Mutating a nanobody against a pigeon pea Copia-like protein

The target was a retrotransposon Copia-like N-terminal domain-containing protein from pigeon pea, Cajanus cajan. Its site combined an extended stretch and loop near the N terminus with the face of a neighbouring helix.

Target sequence: MAEIREETKEQGKPLRSTYDLNSNDGPGNIITQVQLRGENYDEWARAMRASLRARRKWGFIDGAIKQPKEGTIEMEDWWTVQSTLVSWILNTIEPNLRSTISYMENARDLWEDIRERFSITN

Starting nanobody: QVQLVETGGGLVQPGGSLKLSCAASGSISSMLRMGWYRQAPGKQRELVATMFMVGFTKSEDSVKGRFTISRDNAKNTVYLQMNSLKPEDTAVYYCNAVAWDRGPRRYWGQGTQVTVSS

The predicted pose of the binder on its target:
Amino acid sequence: MAEIREETKEQGKPLRSTYDLNSNDGPGNIITQVQLRGENYDEWARAMRASLRARRKWGFIDGAIKQPKEGTIEMEDWWTVQSTLVSWILNTIEPNLRSTISYMENARDLWEDIRERFSITN
Amino acid sequence: QVQLVETGGGLVQPGGSLKLSCAASGSISSMLRMGWYRQAPGKQRELVATMFMVGFTKSEDSVKGRFTISRDNAKNTVYLQMNSLKPEDTAVYYCNAVAWDRGPRRYWGQGTQVTVSS
Repeated sequence: MAEIREETKEQGKPLRSTYDLNSNDGPGNIITQVQLRGENYDEWARAMRASLRARRKWGFIDGAIKQPKEGTIEMEDWWTVQSTLVSWILNTIEPNLRSTISYMENARDLWEDIRERFSITN
Repeated sequence: QVQLVETGGGLVQPGGSLKLSCAASGSISSMLRMGWYRQAPGKQRELVATMFMVGFTKSEDSVKGRFTISRDNAKNTVYLQMNSLKPEDTAVYYCNAVAWDRGPRRYWGQGTQVTVSS
């Protein structure tokens, strides 16, 4: 009974600051104008890193923001940000290349897959 | 301003099936995640299954292979298909969502009872 009432009081709560996003940083946004075309991997990577740092999200890519304990709501919030970052990264990839990129669960793995494919082949 | 409404709970015999629905309504531009938690009497609330906006899903180990989460993005609705139900699955099932409303915002449903008993 008391637990149910406390749950209804938690509606619309923002996530912790680590997992929060600015009102202008929606999941469908294009966070840099540099599109990955293959040959321009270094240019794309620099632009993306700068943009993610400005949004305080680069730590999800370089591992500084650690995965929380399994089974917690914080872990779900961590995955929510991972999903947003994956969307942001994919939205900066030229559409023809995007279809060749495997779905990845987290942004770090997606980033590393892109680096391995395009920094090696270039 | 987002409301989550669960349906589909009930009483079922062991080995049976139920399908839960959670519909989100209100001022939503997008859903960042939708999923299910459950709370059995005397226990802490635990994650059951979640779907994230890019289609990635996570499930608790004890329900893998038996429960499947799916969604209808046009209706902002997530489903939980529960098969091979066991008495240990008896709990109140809560929908949980994070929706975009000038930033990510967390919402809970009021819960739907699932009882697995002979």

Numbering runs sequentially along each chain, without an antibody scheme. The nanobody's CDR3 lay along target residues Gln11 to Pro27, while CDR1 and CDR2 mainly met the helix from Glu76 to Ser83. All structures and binding outcomes here were computer predictions, not measurements. Each trial was compared with the parent sequence, meaning the best design up to then.

The first trial changed arginine 106 to lysine in CDR3. The arginine had made backbone hydrogen bonds with target Gly12 and Lys13, touched Leu15 and formed a salt bridge with Asp77. Predicted affinity fell sharply. Lysine held no steady contact, the pose shifted, and binder Val98 and Pro104 lost Leu15. Charge alone was evidently insufficient; arginine's reach and broad guanidinium group probably mattered.

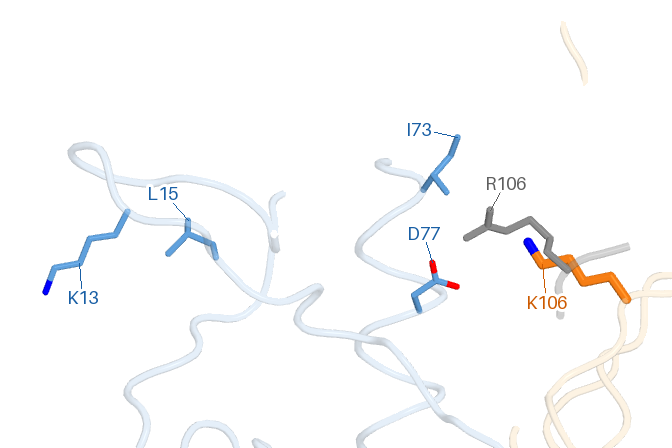
Arginine 106 to lysine near target Lys13, Leu15, Ile73 and Asp77, with the old side chain gray, the new one orange and target residues blue. These views use one predicted model apiece and draw its polar contacts as dashes; some don't hold up in repeat predictions, and the text doesn't count them.

Next, leucine 32 in CDR1, which sat against target Pro27 and Thr80, was changed to histidine. This was predicted to be strongly deleterious. Histidine reached the same two residues, but binder Trp100 lost Pro27. A flat, polar ring may have fitted poorly where the target's loop met its helix.

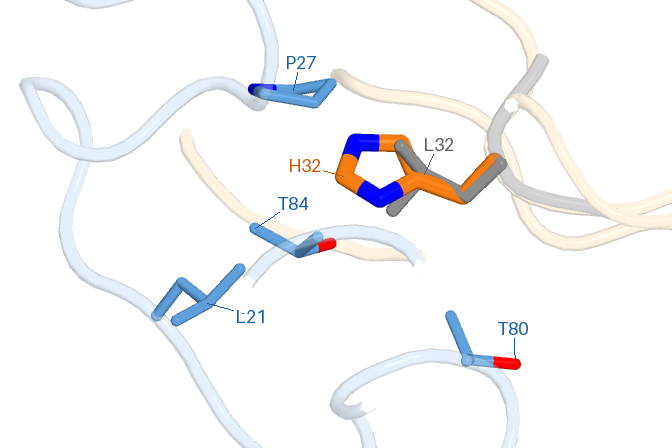
Leucine 32 to histidine, with target Leu21, Pro27, Thr80 and Thr84.

Trial 3 combined glycine 55 to leucine in CDR2 with tyrosine 107 to threonine in CDR3. The glycine had grazed target Tyr103, and the tyrosine had rested on Gln11 and Gly12. The pair was expected to reduce affinity greatly. No reliable pose emerged, so neither the contacts nor each mutation's share could be read.

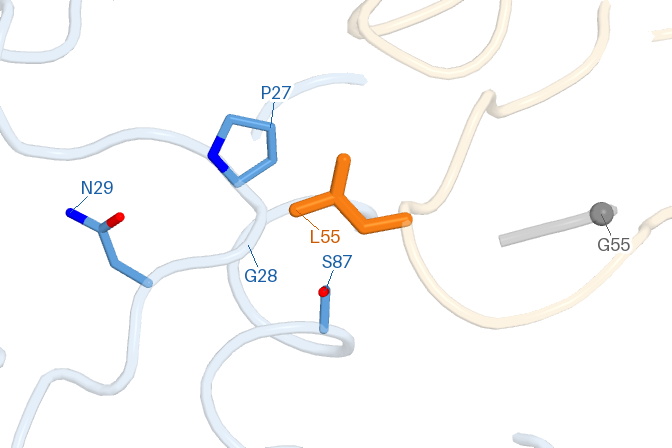
Glycine 55 to leucine, overlaid on the parent's pose, with target Pro27, Gly28, Asn29 and Ser87.

Serine 30 in CDR1 only brushed target Pro27, and trial 4 changed it to phenylalanine. The mutation was predicted to be neutral. The ring did settle against Pro27, but this presumably peripheral contact added little.

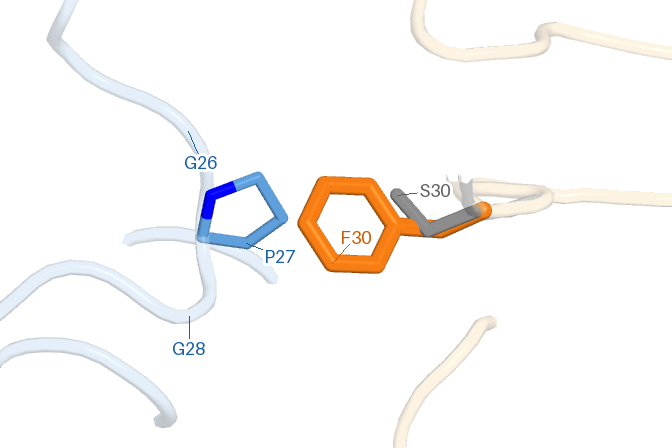
Serine 30 to phenylalanine, with target Gly26, Pro27 and Gly28.

Trial 5 changed leucine 32 to glycine, removing the side chain that met target Pro27 and Thr80. It was predicted to impair binding severely. Glycine made no lasting contact, and binder Thr50 and Val54 lost their hydrogen bonds to target Glu76 and Ser83. The leucine probably filled a space that also helped seat CDR2.

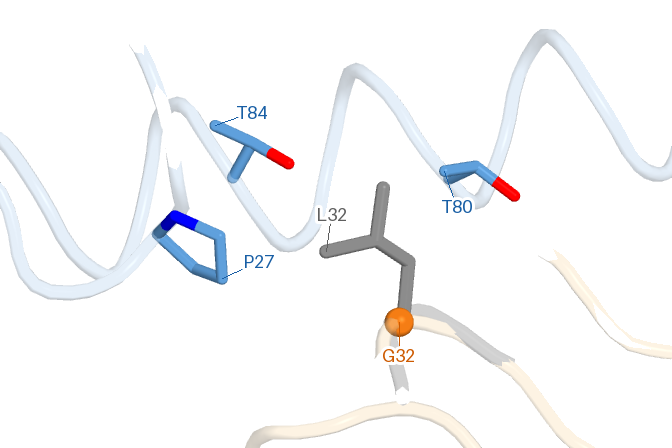
Leucine 32 to glycine, with target Pro27, Thr80 and Thr84.

Trial 6 changed serine 30, with its light touch on target Pro27, to glycine. Predicted affinity stayed about level. Glycine had no steady contact, and with both a large ring and no side chain tolerated, the position seemed to contribute little.

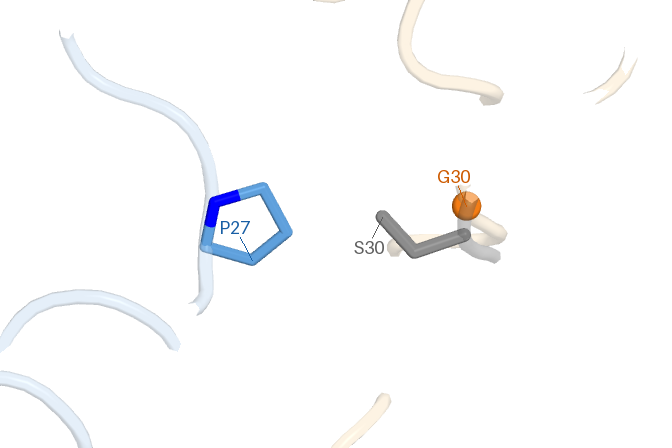
Serine 30 to glycine, with target Pro27.

In trial 7, phenylalanine 52 in CDR2, lying against target Trp79 and Thr80, became tyrosine. This was expected to enhance affinity, and the variant became the parent sequence. Tyrosine kept both contacts and added a hydrogen bond to target Glu76, while binder Phe56 gained Ser83 and binder Lys58 paired with Glu105. The hydroxyl likely found an acceptor without costing the ring its packing.

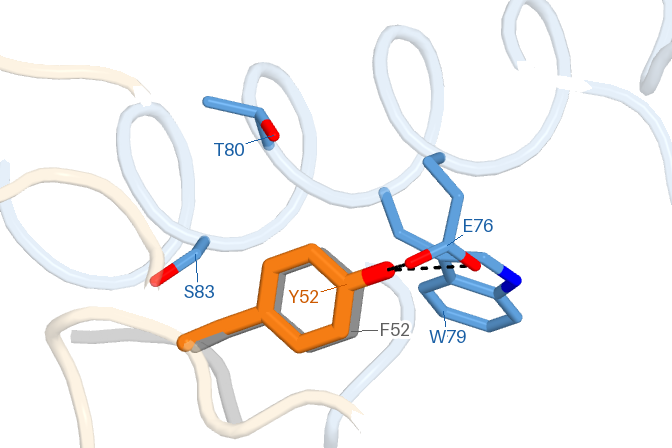
Phenylalanine 52 to tyrosine, with target Glu76, Trp79, Thr80 and Ser83.

Trial 8 changed valine 54 to threonine. This CDR2 valine had touched target Ser83 and Ser87, and its backbone had hydrogen bonded to Ser83. The swap was predicted to be tolerated, without gain, so valine stayed. Threonine retained only the packing against Ser83; its similar branched shape may have been enough.

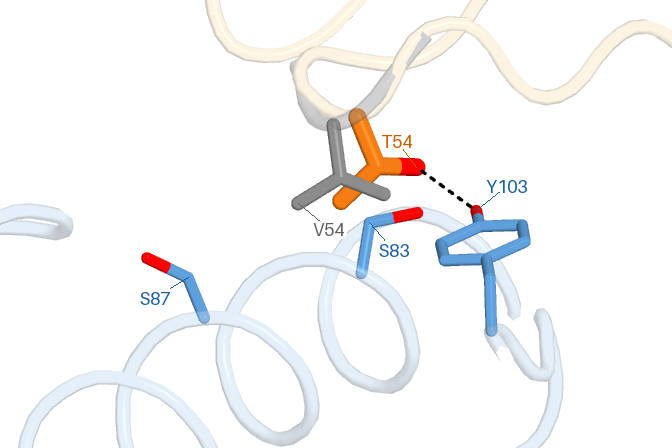
Valine 54 to threonine, with target Ser83, Ser87 and Tyr103.

Trial 9 changed leucine 32, still against target Pro27 and Thr80, to tyrosine. Predicted affinity dropped steeply. Tyrosine touched Leu21 and Thr80 but missed Pro27, binder Trp100 lost Asp25 and Gly26, and binder Val54 lost its hydrogen bond to Ser83. Together with histidine and glycine, this suggested a snug space suited to a medium aliphatic side chain.

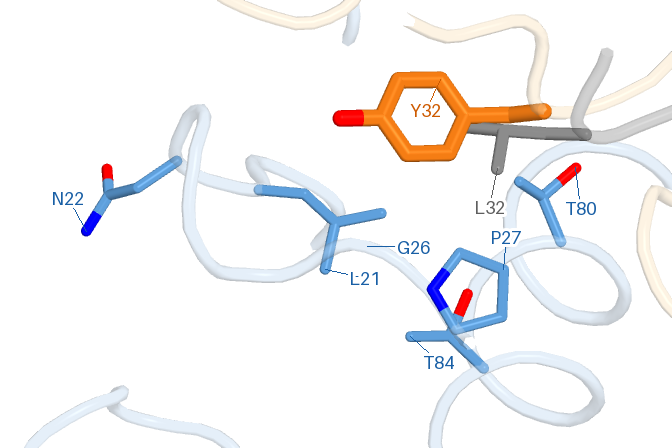
Leucine 32 to tyrosine, with target Leu21, Asn22, Gly26, Pro27, Thr80 and Thr84.

Trial 10 changed phenylalanine 56 to tyrosine in CDR2, where the ring had contacted target Trp79, Ser83 and Glu105. The mutation was predicted to be damaging. Tyrosine lost Ser83, binder Lys58 switched from Glu105 to Glu70 and Glu76, and binder Thr50 lost its hydrogen bond to Glu76. Unlike at position 52, the hydroxyl found no partner and may have displaced the ring.

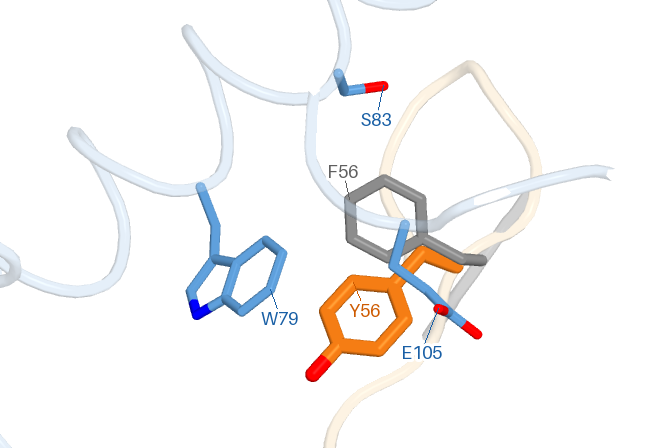
Phenylalanine 56 to tyrosine, with target Trp79, Ser83 and Glu105.

Trial 11 paired serine 30 to alanine with phenylalanine 56 to serine. The former residue had skimmed target Pro27, and the latter had covered Trp79, Ser83 and Glu105. Predicted affinity fell. Alanine packed against Pro27, while the new serine kept only Glu105. Given the earlier tolerance at position 30, losing the ring was the likelier cause, although neither mutation was tested alone.

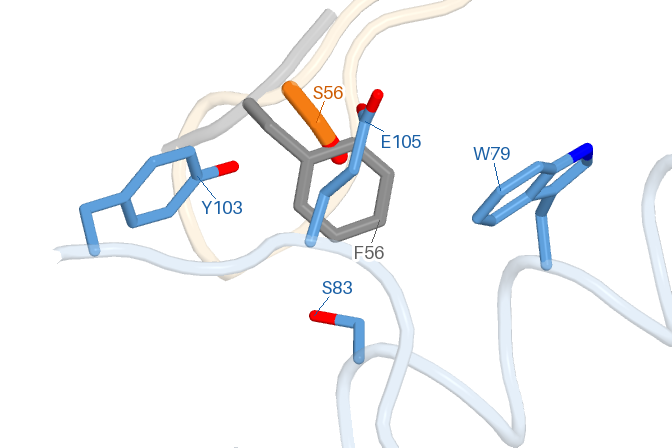
Phenylalanine 56 to serine, with target Trp79, Ser83, Tyr103 and Glu105.

Trial 12 changed tyrosine 107, resting on target Gln11 and Gly12, to glutamine. This was predicted to be highly damaging. Glutamine scarcely reached either residue, and the adjacent framework Trp108 lost target Thr8 and Ile73. A broad ring probably covered the exposed backbone at Gly12 better than a flexible polar chain could. Loss of this tyrosine may also have contributed in trial 3.

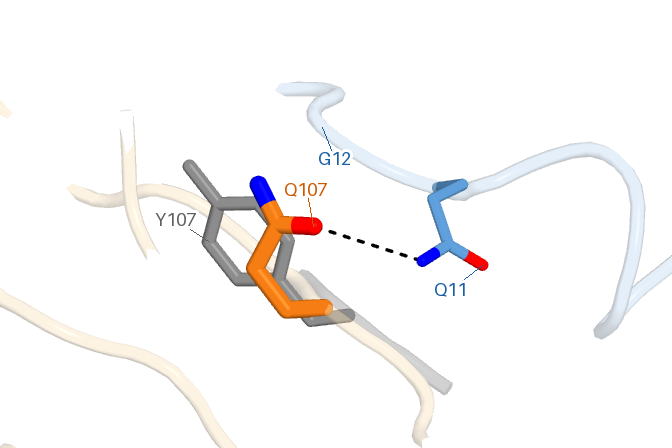
Tyrosine 107 to glutamine, with target Gln11 and Gly12.

Trial 13 changed proline 104 to serine in CDR3. The proline had lain against target Leu15, Asp20 and Leu21. This was predicted to improve binding, and serine joined Tyr52 in the parent sequence. It made a backbone hydrogen bond with Leu15 and bonded to Asp20 through both backbone and side chain. Proline has no amide hydrogen, so replacing it plausibly supplied a missing donor, with the hydroxyl adding another.

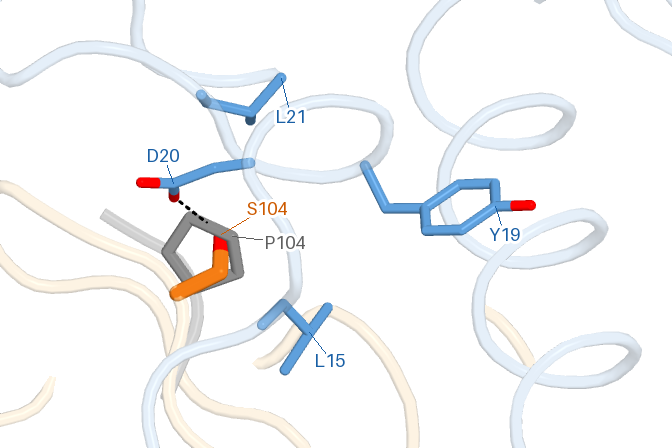
Proline 104 to serine, with target Leu15, Tyr19, Asp20 and Leu21.

In trial 14, lysine 58 in CDR2 became arginine. The lysine had touched target Trp79 and formed a salt bridge with Glu105. Predicted affinity was essentially unchanged, and lysine was retained. Arginine kept Trp79 but bridged to Glu70 and Glu76 instead, while binder Thr50 lost its hydrogen bond to Glu76. Among several acidic residues, one pairing apparently substituted for another.

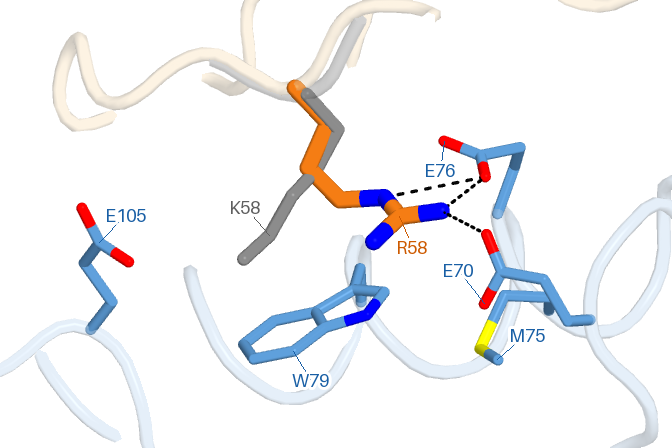
Lysine 58 to arginine, with target Glu70, Met75, Glu76, Trp79 and Glu105.

Trial 15 changed methionine 53 to isoleucine in CDR2. Methionine had met target Pro27, with its backbone hydrogen bonded to Ser83. The change was predicted to be neutral and was not kept. Isoleucine preserved both interactions and also packed against Ser83, suggesting that either hydrophobic side chain could serve.

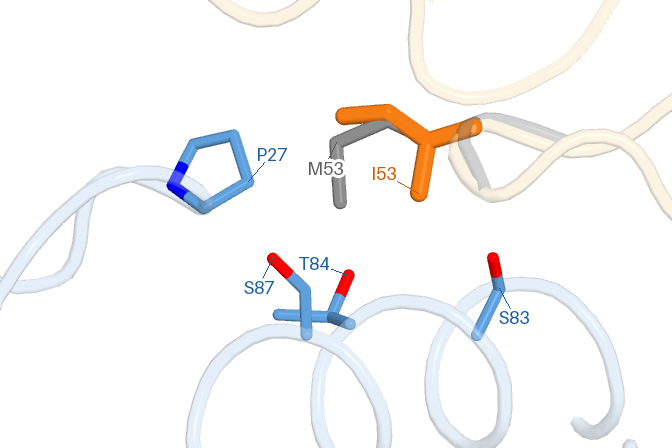
Methionine 53 to isoleucine, with target Pro27, Ser83, Thr84 and Ser87.

Trial 16 combined methionine 53 to phenylalanine with arginine 102 to glycine in CDR3. The methionine had engaged target Pro27 and Ser83, and the arginine had leaned on Ser23. The combination was predicted to be advantageous, and both mutations were kept. Phenylalanine preserved the methionine's contacts and added Ser87. Glycine made a backbone hydrogen bond with Ser23, and binder Ser104 gained one with Leu21. Wider packing, a more pliable CDR3, or both could have been responsible.

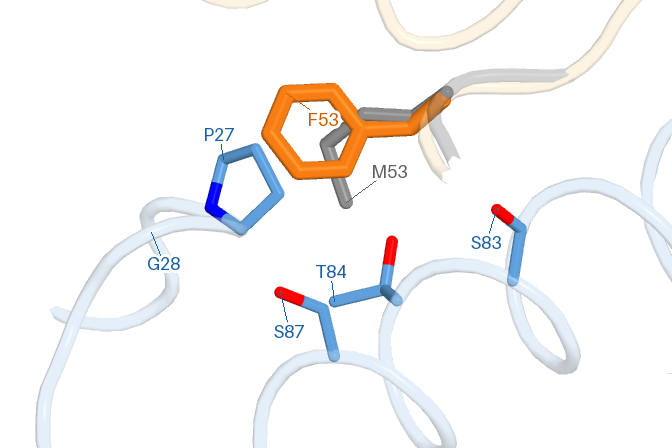
Methionine 53 to phenylalanine, with target Pro27, Gly28, Ser83, Thr84 and Ser87.

That variant was the best overall, carrying Tyr52, Phe53, Gly102 and Ser104. Its interface was modelled with confidence, and its predicted affinity was far above that of the starting nanobody.

Final nanobody: QVQLVETGGGLVQPGGSLKLSCAASGSISSMLRMGWYRQAPGKQRELVATMYFVGFTKSEDSVKGRFTISRDNAKNTVYLQMNSLKPEDTAVYYCNAVAWDGGSRRYWGQGTQVTVSS

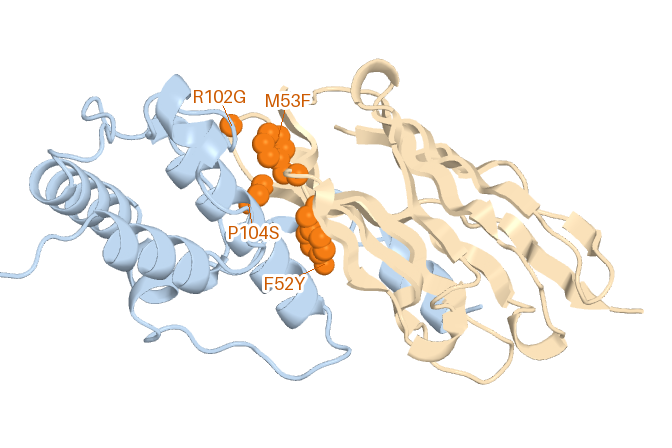
The final complex, with the target pale blue, the nanobody pale orange and side chains that differ from the start as orange spheres.

For this target, the predictions favored keeping binder Leu32 against target Pro27 and Thr80, binder Arg106 paired with Asp77, and binder Tyr107 over Gln11 and Gly12. Beside target Trp79, they favored tyrosine at binder position 52, where the hydroxyl reached Glu76, but phenylalanine at 56. Along the target's extended stretch and loop, they favored hydrogen bonding from a serine at 104, and supported Gly102 together with Phe53. Binder Arg33 and Trp100 also made extensive contacts, but were never varied.

There was more latitude at binder position 30, and conservative swaps were tolerated at 53, 54 and 58. The predictions argued against rings or glycine at 32, lysine at 106, glutamine at 107, and tyrosine or probably serine at 56. They favored adding polar groups where a partner was within reach and existing packing could largely survive.